Designing an antibody against an archaeal DUF2283 domain-containing protein

Target, the DUF2283 domain-containing protein: MEATVENVDKLDVAYDKQRDVLYISFGEPREADESKLTENDIVVRYRHGKVVGLTIISFSKRLPPEH

Starting Fv (chains numbered sequentially; H: is heavy, L: is light, and target residues have no prefix): VH: QVQLQESGPGLVKPSETLSLTCTVSGGSILSPSQYWGWIRQPPGKGLEWIGSIDSEGTTNYNPSLKSRVTISVDTSKNQFSLKMNSMTAADTAVYYCARILEIRLSPSDYNTALFFNYWGQGTLVTVSS VL: QSALTQPPSVSGAPGQRVAISCTGSSAYIGADNYVHWYQQLPRTAPKLLIYGNKNRPSGVPDRFSGSQSGTSASLVITGLQPEDEADYFCQSYNSSIGYFVFGTGTKVTVL

In silico complex, binder last:
């Protein structure tokens, strides 16, 4: 089943540098009523069956090395 | 994905020191939102947290075991280790290593959740003469 | 000696609902703490079942649900199946002292 993502052009981003975790919200941040931790260390946050955000663990480790 | 594997002897004589190593693959032991823990389970009994170590090398130990436990990390081998002194028959157990994640459940939460999301398969350590 | 207490055992027939309580002091279960749950099948390592009181990781069936209120948490299994026969442990963390604690464990028997 394909999840619908709305407000893709209106991202809210918060980075927890202490823990290296990136929080992405699609549109204004809304409370989630369900979340699902995946095997690739990404949490998908839902409200009423729609994706409202992503939590990306170990964010800096997913980027190319700096020069 | 992160995988953990315990290694070490399965038999330890009374009064001797247990030394176990956990090898981490599929991820870095130096990840800031992650801690590395040791847990044991005597046969037929519950889970007991032994201790943990964070990416900066800070350790926390179960108060009942603290006087005989040392946890350390070897970043060059992507491993962390457990040493437990003065072993007795009461220390016979399956020993697990595990990854602990620390995350906020939502971006606005101030408090974090800390939980054991990947476990090694466990290694039985028997203390017997 | 554990700060988190669970009933030693619960049982139910296939298709029934069982509930497992986890109770402790406010230092370990309260407004500032989350409760997590693990399933341990016979002769296997524990596996994360519920995190953050109520959230299921990918792959965990929706017949498992968790909740927390006051100084108590609950794991509920609906539609009990034979493969749910296992030991279940709750867990929390006290951030003031940096300690993890597991509950005393509950054996679920499917009749």
């Amino acid at each position: 089943m394909e999840a619908t993502v709305e407000n893709v052009d209106k991202l809210d981003v918060a980075y927890d540098k202490q823990r290296d975790v990136l929080y992405i919200s699609f549109g204004e941040p809304r409370e989630a009523d369900e979340s699902k931790l995946t095997e690739n260390d990404i949490v998908v946050r839902y409200r009423h069956g729609k994706v409202v955000g992503l939590t990306i663990i170990s964010f800096s480790k997913r980027l190319p090395p700096e020069h | 994905q992160v995988q953990l594997q315990e290694s070490g002897p399965g038999l330890v004589k009374p009064s001797e020191t247990l030394s176990l190593t956990c090898t981490v693959s599929g991820g870095s032991i130096l990840s800031p939102s992650q801690y590395w823990g040791w847990i044991r389970q005597p046969p037929g009994k519950g889970l007991e947290w032994i201790g943990s170590i964070d990416s900066e090398g800070t350790t926390n130990y179960n108060p009942s075991l603290k006087s005989r436990v040392t946890i350390s990390v070897d970043t060059s081998k992507n491993q962390f280790s457990l040493k437990m002194n003065s072993m007795t028959a009461a220390d016979t157990a399956v020993y697990y290593c595990a990854r602990i994640l620390e995350i906020r459940l939502s971006p606005s939460d101030y408090n974090t959740a800390l939980f054991f999301n990947y476990w090694g398969q466990g290694t039985l350590v028997t203390v017997s003469s | 000696q554990s700060a988190l207490t669970q009933p030693p055992s619960v049982s139910g027939a296939p298709g029934q609902r069982v509930a497992i309580s986890c109770t402790g002091s406010s230092a370990y279960i309260g407004a500032d703490n989350y409760v997590h749950w693990y399933q341990q099948l016979p002769r296997t390592a524990p596996k994360l079942l519920i995190y953050g009181n109520k959230n299921r990781p990918s792959g965990v069936p929706d017949r498992f649900s968790g909740s927390q209120s006051g100084t108590s948490a609950s794991l509920v299994i609906t539609g009990l199946q034979p493969e749910d026969e296992a030991d279940y442990f709750c867990q929390s963390y006290n951030s003031s002292i940096g300690y993890f604690v597991f509950g005393t464990g509950t054996k679920v028997t499917v009749l």

All structures and binding outcomes here are computer predictions, with designs compared by a model's interface score rather than by experiment.

1. H:P107M+L:S58D leaves predicted affinity about the same. In CDR-H3, methionine keeps proline's contact with Y23 and loses R45, while the loop gains hydrogen bonds to E31. In CDR-L2, aspartate adds contact with K36 and retains the backbone hydrogen bond to L37, a bond that needs no particular side chain. The starting design remains the running best.

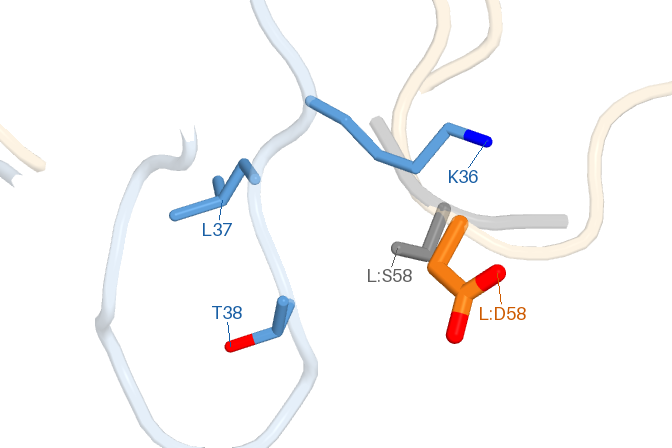
L:S58D beside K36, L37 and T38, with the old side chain gray, the new one orange and target residues blue. The close-ups each come from a single predicted structure, whose polar contacts are dashed; the text follows the consensus of the predictions, so the two can differ.

2. With H:R104P+L:N55D, predicted binding is stronger. In CDR-H3, proline stays against Y23 but gives up arginine's contact with D16 and its backbone hydrogen bond to Y23. In CDR-L2, aspartate preserves the hydrogen bonds to S35 and also rests against E34. Proline may stiffen the loop in a useful shape, although either mutation could account for the gain. This candidate becomes the running best.

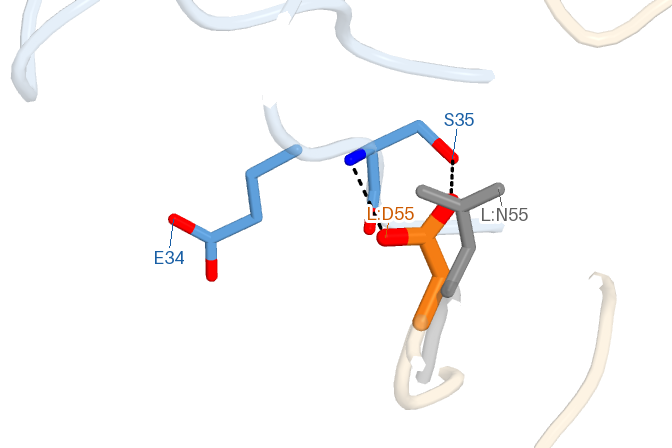
L:N55D with target residues E34 and S35.

3. H:L30W+H:L101K is far inferior by the score and is discarded. H:L30 in CDR-H1 has no stable target contact, whereas H:L101 in CDR-H3 lies against L37 and I57. The model cannot place the mutant reliably, so its contacts are unknown. Burying a charged lysine between hydrophobic residues is a plausible cost, but the bulky tryptophan may contribute.

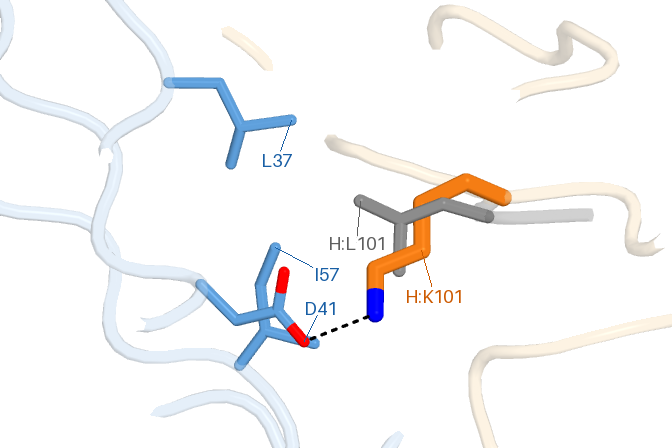
H:L101K with target residues L37, D41 and I57.

4. Predicted affinity is higher for H:S106A+H:S108W, both in CDR-H3. Neither serine nor alanine at H:106 holds a lasting contact. At H:108, serine's hydrogen bond to E31 gives way to tryptophan lying across A14, Y15, D16 and Y23, with a backbone hydrogen bond to Y23. Covering this strand surface with a broad ring probably explains the gain, even as H:L101 loses contact with I57, though the alanine is not tested separately. Both mutations join the running best.

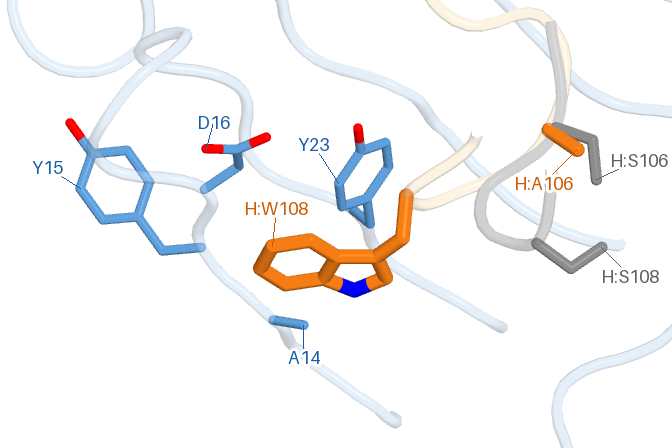
H:S106A+H:S108W near A14, Y15, D16 and Y23, with the old binder laid onto the new pose.

5. H:P32R+H:E102D scores about level with the running best and is not kept. In CDR-H1, proline rests on the target loop at R19 and D20; arginine keeps the D20 contact and hydrogen-bonds to the K17 backbone. In CDR-H3, H:E102 only grazes R19, so the shorter aspartate probably loses little by falling out of contact.

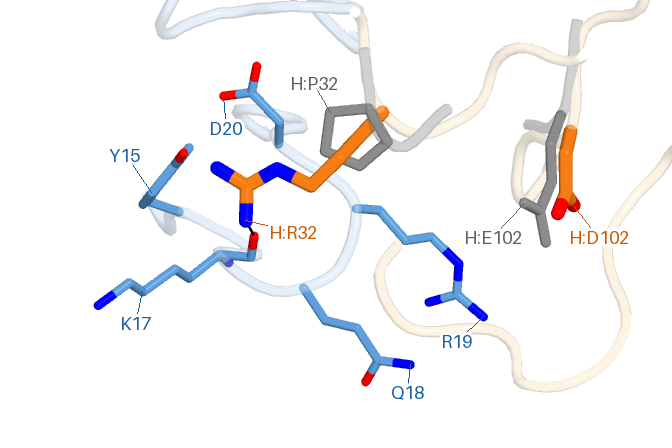
H:P32R+H:E102D with target residues K17, Q18, R19 and D20.

6. H:S31R+L:Y51D makes predicted binding far weaker and is dropped. H:S31 in CDR-H1 merely brushes S58, but the framework residue L:Y51 lies against L37 and hydrogen-bonds to S35 and the backbone of K36 and L37. No dependable pose emerges for the mutant. Aspartate lacks both the reach and the ring of tyrosine, which makes it the likelier cause.

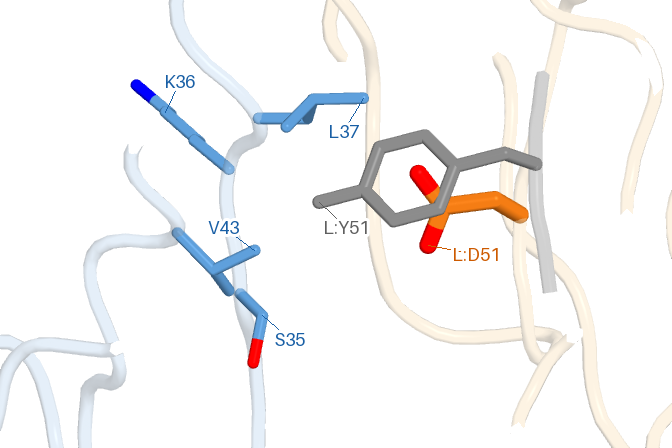
L:Y51D with target residues S35, K36, L37 and V43.

7. For H:P104L+L:D55N, predicted affinity is far lower. Leucine replaces proline's packing against Y23 with a backbone hydrogen bond. Nearby, H:P107 loses R45, and H:W108 leaves A14 and Y15 while meeting P29. Asparagine at L:55 still bonds to S35, though no longer to its backbone. These shifts suggest that proline helps position CDR-H3, but the mutations may share the cost. The running best stands.

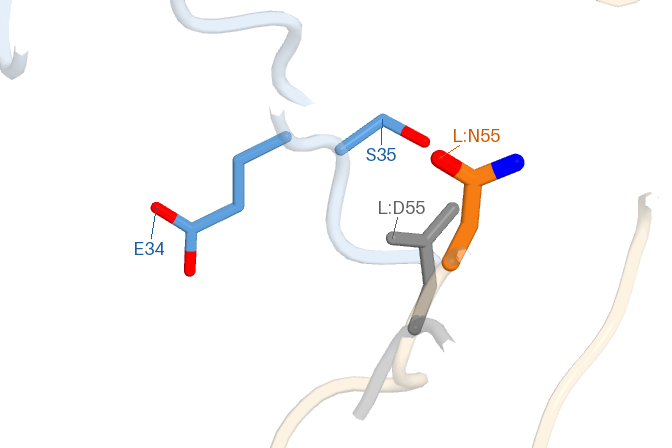
L:D55N with target residues E34 and S35.

8. H:P32R+L:G30S brings no clear change in predicted binding and is set aside. Arginine maintains the contacts with R19 and D20 and adds a hydrogen bond to the K17 backbone, while the H:D109 backbone gains one to R19. L:30 in CDR-L1 has no persistent contact either way. Extra hydrogen bonds may earn little where they simply replace bonds to water.

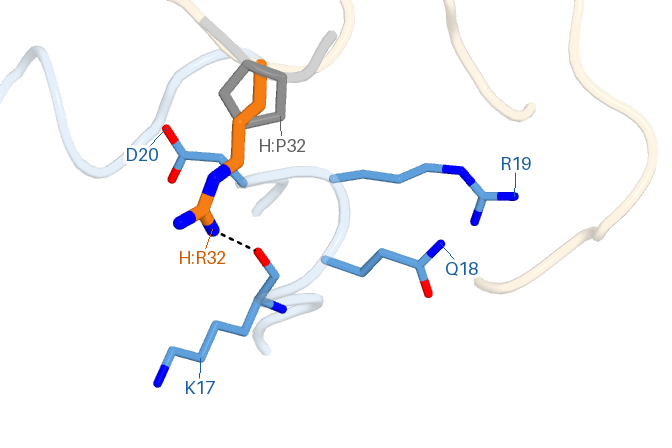
H:P32R with target residues K17, Q18, R19 and D20.

9. By the score, H:D109K+L:P57E is far inferior. In CDR-H3, aspartate's faint contact with R19 is replaced by a lysine salt bridge to E31, while H:W108 loses Y15, D16 and its backbone bond to Y23. L:57 in CDR-L2 only skims the target before and after. The new bridge may pull CDR-H3 out of place, and removing proline may loosen CDR-L2. Neither mutation is kept.

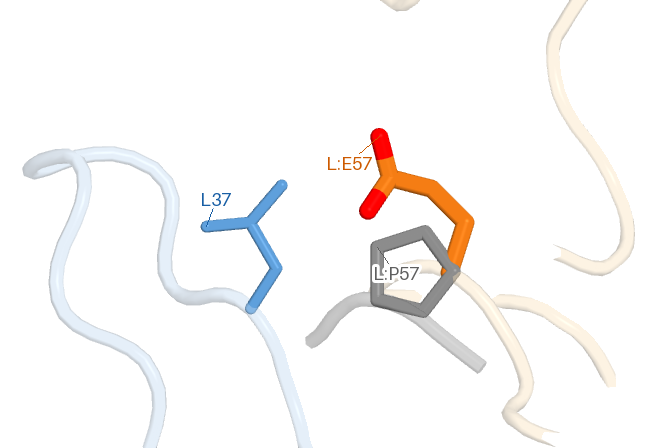
L:P57E with target residue L37.

10. H:P32R+H:G57R has much the same predicted affinity as the running best, which stays. Arginine at H:32 again reaches the K17 backbone while covering R19 and D20 as proline does. H:57 in CDR-H2 makes no sustained contact as glycine or arginine, so the added charge apparently finds no partner.

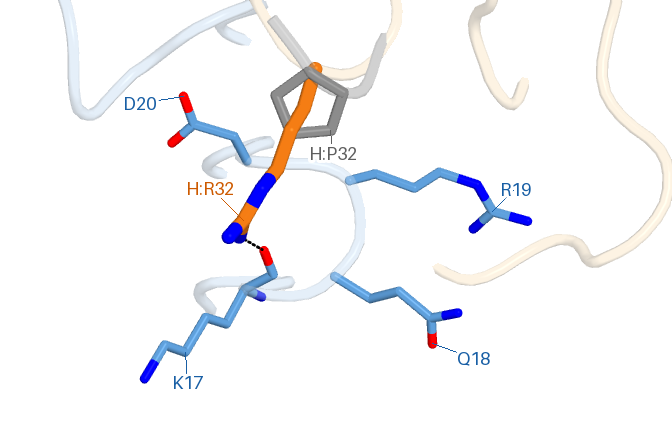
H:P32R beside the target stretch from K17 to D20.

11. Predicted binding is essentially unchanged by H:P32R+H:A113L, which is not adopted. Arginine now bonds to the Q18 backbone, still touching R19 and D20, and H:113 in CDR-H3 engages the target with neither side chain. H:W108 trades A14 and Y15 for P29 and H:P107 loses R45, but H:L101 gains I57 and H:P104 gains R19. The same losses occur in candidate 7, so they alone seem insufficient to explain that drop.

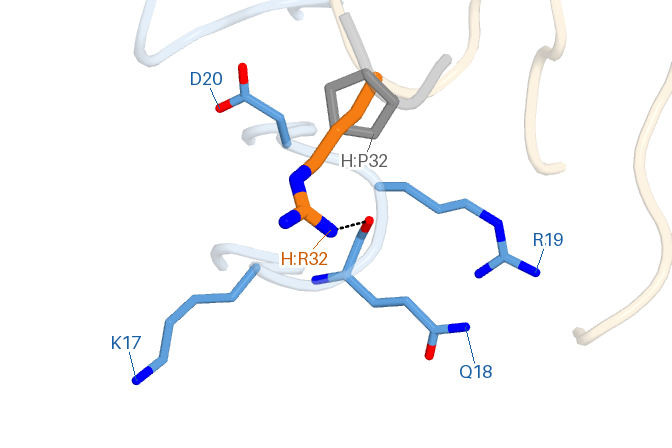
H:P32R near target residues K17, Q18, R19 and D20.

12. L:R56L+L:S58E, both in CDR-L2, is comparable by the score and is not carried forward. Leucine gives up arginine's salt bridge to E34 and only brushes S35 through L37. Glutamate keeps the backbone bond to L37, contacts T38 and bonds to the E39 backbone, but brings its negative charge close to that of E39. Gains and losses may cancel, or the salt bridge may matter little.

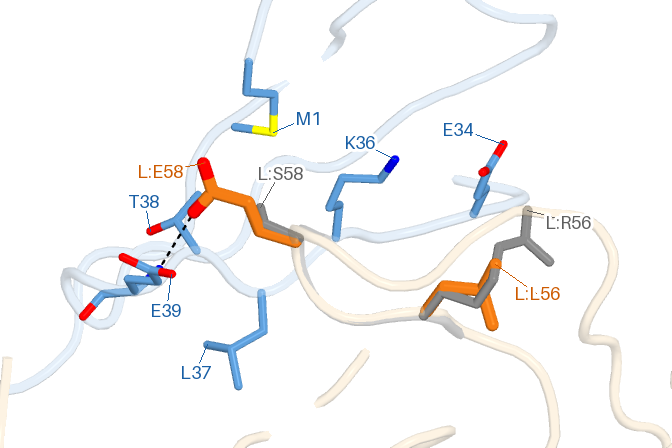
L:R56L+L:S58E with target residues E34, K36, L37, T38 and E39.

13. With H:P107L+H:Y110D, predicted affinity holds about steady. Leucine touches Y23 and R45 just as proline does, suggesting, alongside the earlier methionine, that this CDR-H3 position accepts various nonpolar side chains. Aspartate turns tyrosine's marginal contact with R19 into a salt bridge, but H:P32 loses R19, perhaps offsetting it. The running best is unchanged.

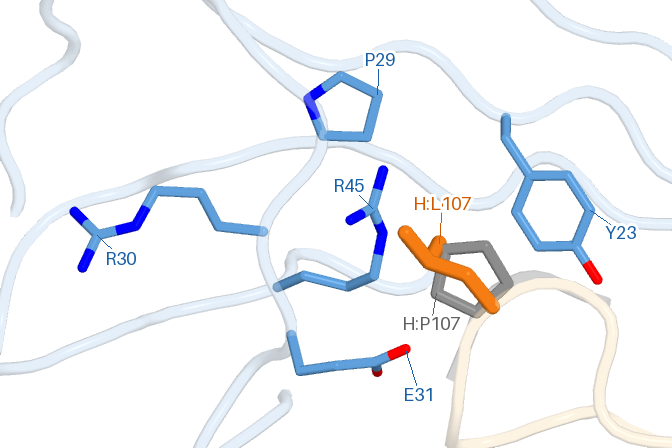
H:P107L with target residues Y23, P29, R30, E31 and R45.

14. H:P32W+H:R99K gives weaker predicted binding and is rejected. Tryptophan leaves proline's site on R19 and D20 and settles against N40. In CDR-H3, lysine preserves arginine's salt bridge to D41, which also gains contacts from H:L101 and H:N117. The rigid ring may fit the R19 loop less well than proline or flexible arginine, or lysine may form the bridge with poorer geometry.

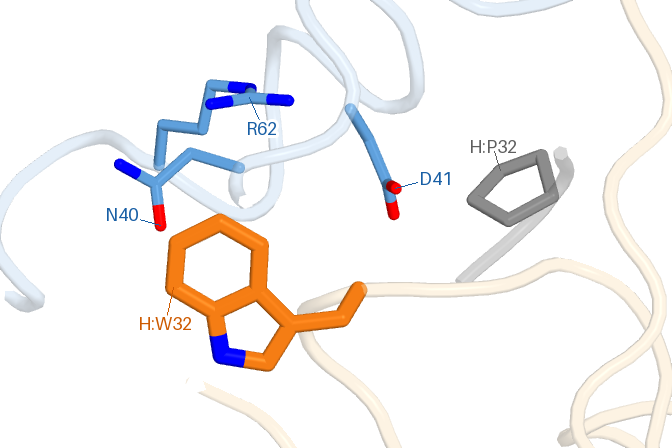
H:P32W near N40, D41 and R62, with the old binder laid onto the new pose.

15. Predicted affinity is far lower with L:Y51F+L:S58G, so the running best stays. Phenylalanine lies against K36 and L37 but makes none of tyrosine's hydrogen bonds, and L:D55 also loses a bond to S35. Glycine retains the backbone bond to L37. This points to the tyrosine hydroxyl as an anchor on the target strand, although glycine's flexibility could add to the loss.

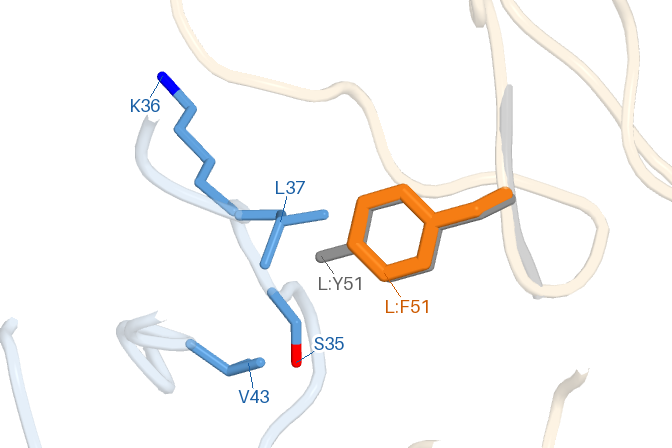
L:Y51F with target residues S35, K36, L37 and V43.

16. H:Y118K+L:D55K is inferior by the score and is not retained. At the end of CDR-H3, lysine exchanges tyrosine's hydrogen bond to the E39 backbone for a salt bridge with E39. Lysine at L:55 keeps a hydrogen bond to S35 but loses the packing and the bond to its backbone. L:Y51 and L:K54 also lose bonds to the backbone of K36 and D33, respectively. Complementary charge seems not to make up for a poorer fit along this acidic strand.

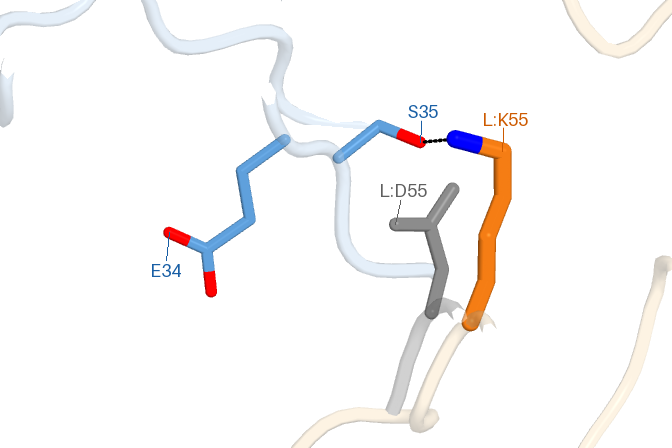
L:D55K with target residues E34 and S35.

17. For H:S31A+L:D55N, predicted binding is weaker, and neither mutation is kept. Alanine, like serine, only grazes S58, and it also brushes K61. Asparagine reproduces aspartate's interactions with S35, so the contacts do not explain the result. Together with candidates 2 and 7, it suggests a preference for aspartate at L:55, though that mutation is never tested alone.

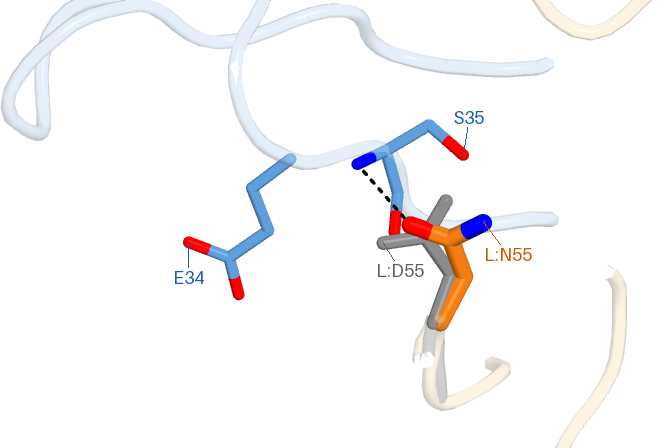
L:D55N beside target residues E34 and S35.

18. H:S28D+H:S33E, both in CDR-H1, leaves predicted affinity roughly where it is. Aspartate converts a glancing contact with the helix residue K61 into a salt bridge. Glutamate rests against R19 but loses serine's hydrogen bond to its backbone, and H:P32 loses R19 as well. The exchange appears to balance out, and the running best stands.

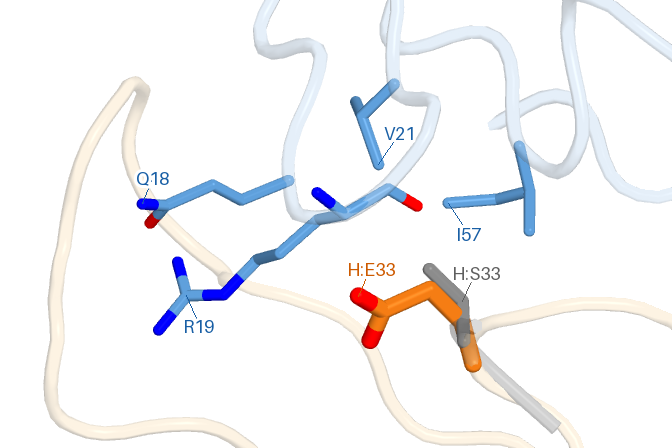
H:S33E with target residues Q18, R19, V21 and I57.

The best design overall is candidate 4, which carries H:R104P+H:S106A+H:S108W+L:N55D and has far stronger predicted binding than the start, with a confidently modelled interface.

Its sequence: VH: QVQLQESGPGLVKPSETLSLTCTVSGGSILSPSQYWGWIRQPPGKGLEWIGSIDSEGTTNYNPSLKSRVTISVDTSKNQFSLKMNSMTAADTAVYYCARILEIPLAPWDYNTALFFNYWGQGTLVTVSS VL: QSALTQPPSVSGAPGQRVAISCTGSSAYIGADNYVHWYQQLPRTAPKLLIYGNKDRPSGVPDRFSGSQSGTSASLVITGLQPEDEADYFCQSYNSSIGYFVFGTGTKVTVL

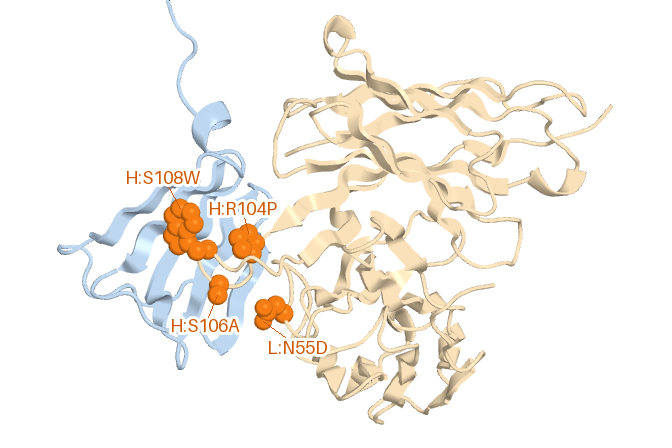
The whole final complex, with the target pale blue, the binder pale orange and side chains that differ from the start as orange spheres.

The predictions favor a binder that combines nonpolar packing from CDR-H3 with hydrogen bonds from the light chain. In CDR-H3, that means a large aromatic at H:108 over A14, Y15, D16 and Y23, proline at H:104, and a nonpolar residue at H:107. Hydrophobic H:L101 and H:F115 cover L37, and H:I103 covers I57. Around them, H:R99 pairs with D41, H:Y118 bonds to the E39 backbone, and proline or arginine at H:32 meets R19 and D20.

Along the target strand from D33 to L37, the predictions favor tyrosine at L:51, with both ring and hydroxyl, and aspartate at L:55 against S35. L:58 bonds through its backbone and tolerates serine or an acidic side chain.

Because the mutations come in pairs, individual preferences remain inferences. The predictions argue against removing the L:51 hydroxyl, replacing the H:104 proline, putting tryptophan at H:32, or placing lysine at H:101, H:109 or L:55. No candidate with a new salt bridge improves on the running best, so they favor preserving close packing and bonds to the target backbone over adding charge pairs.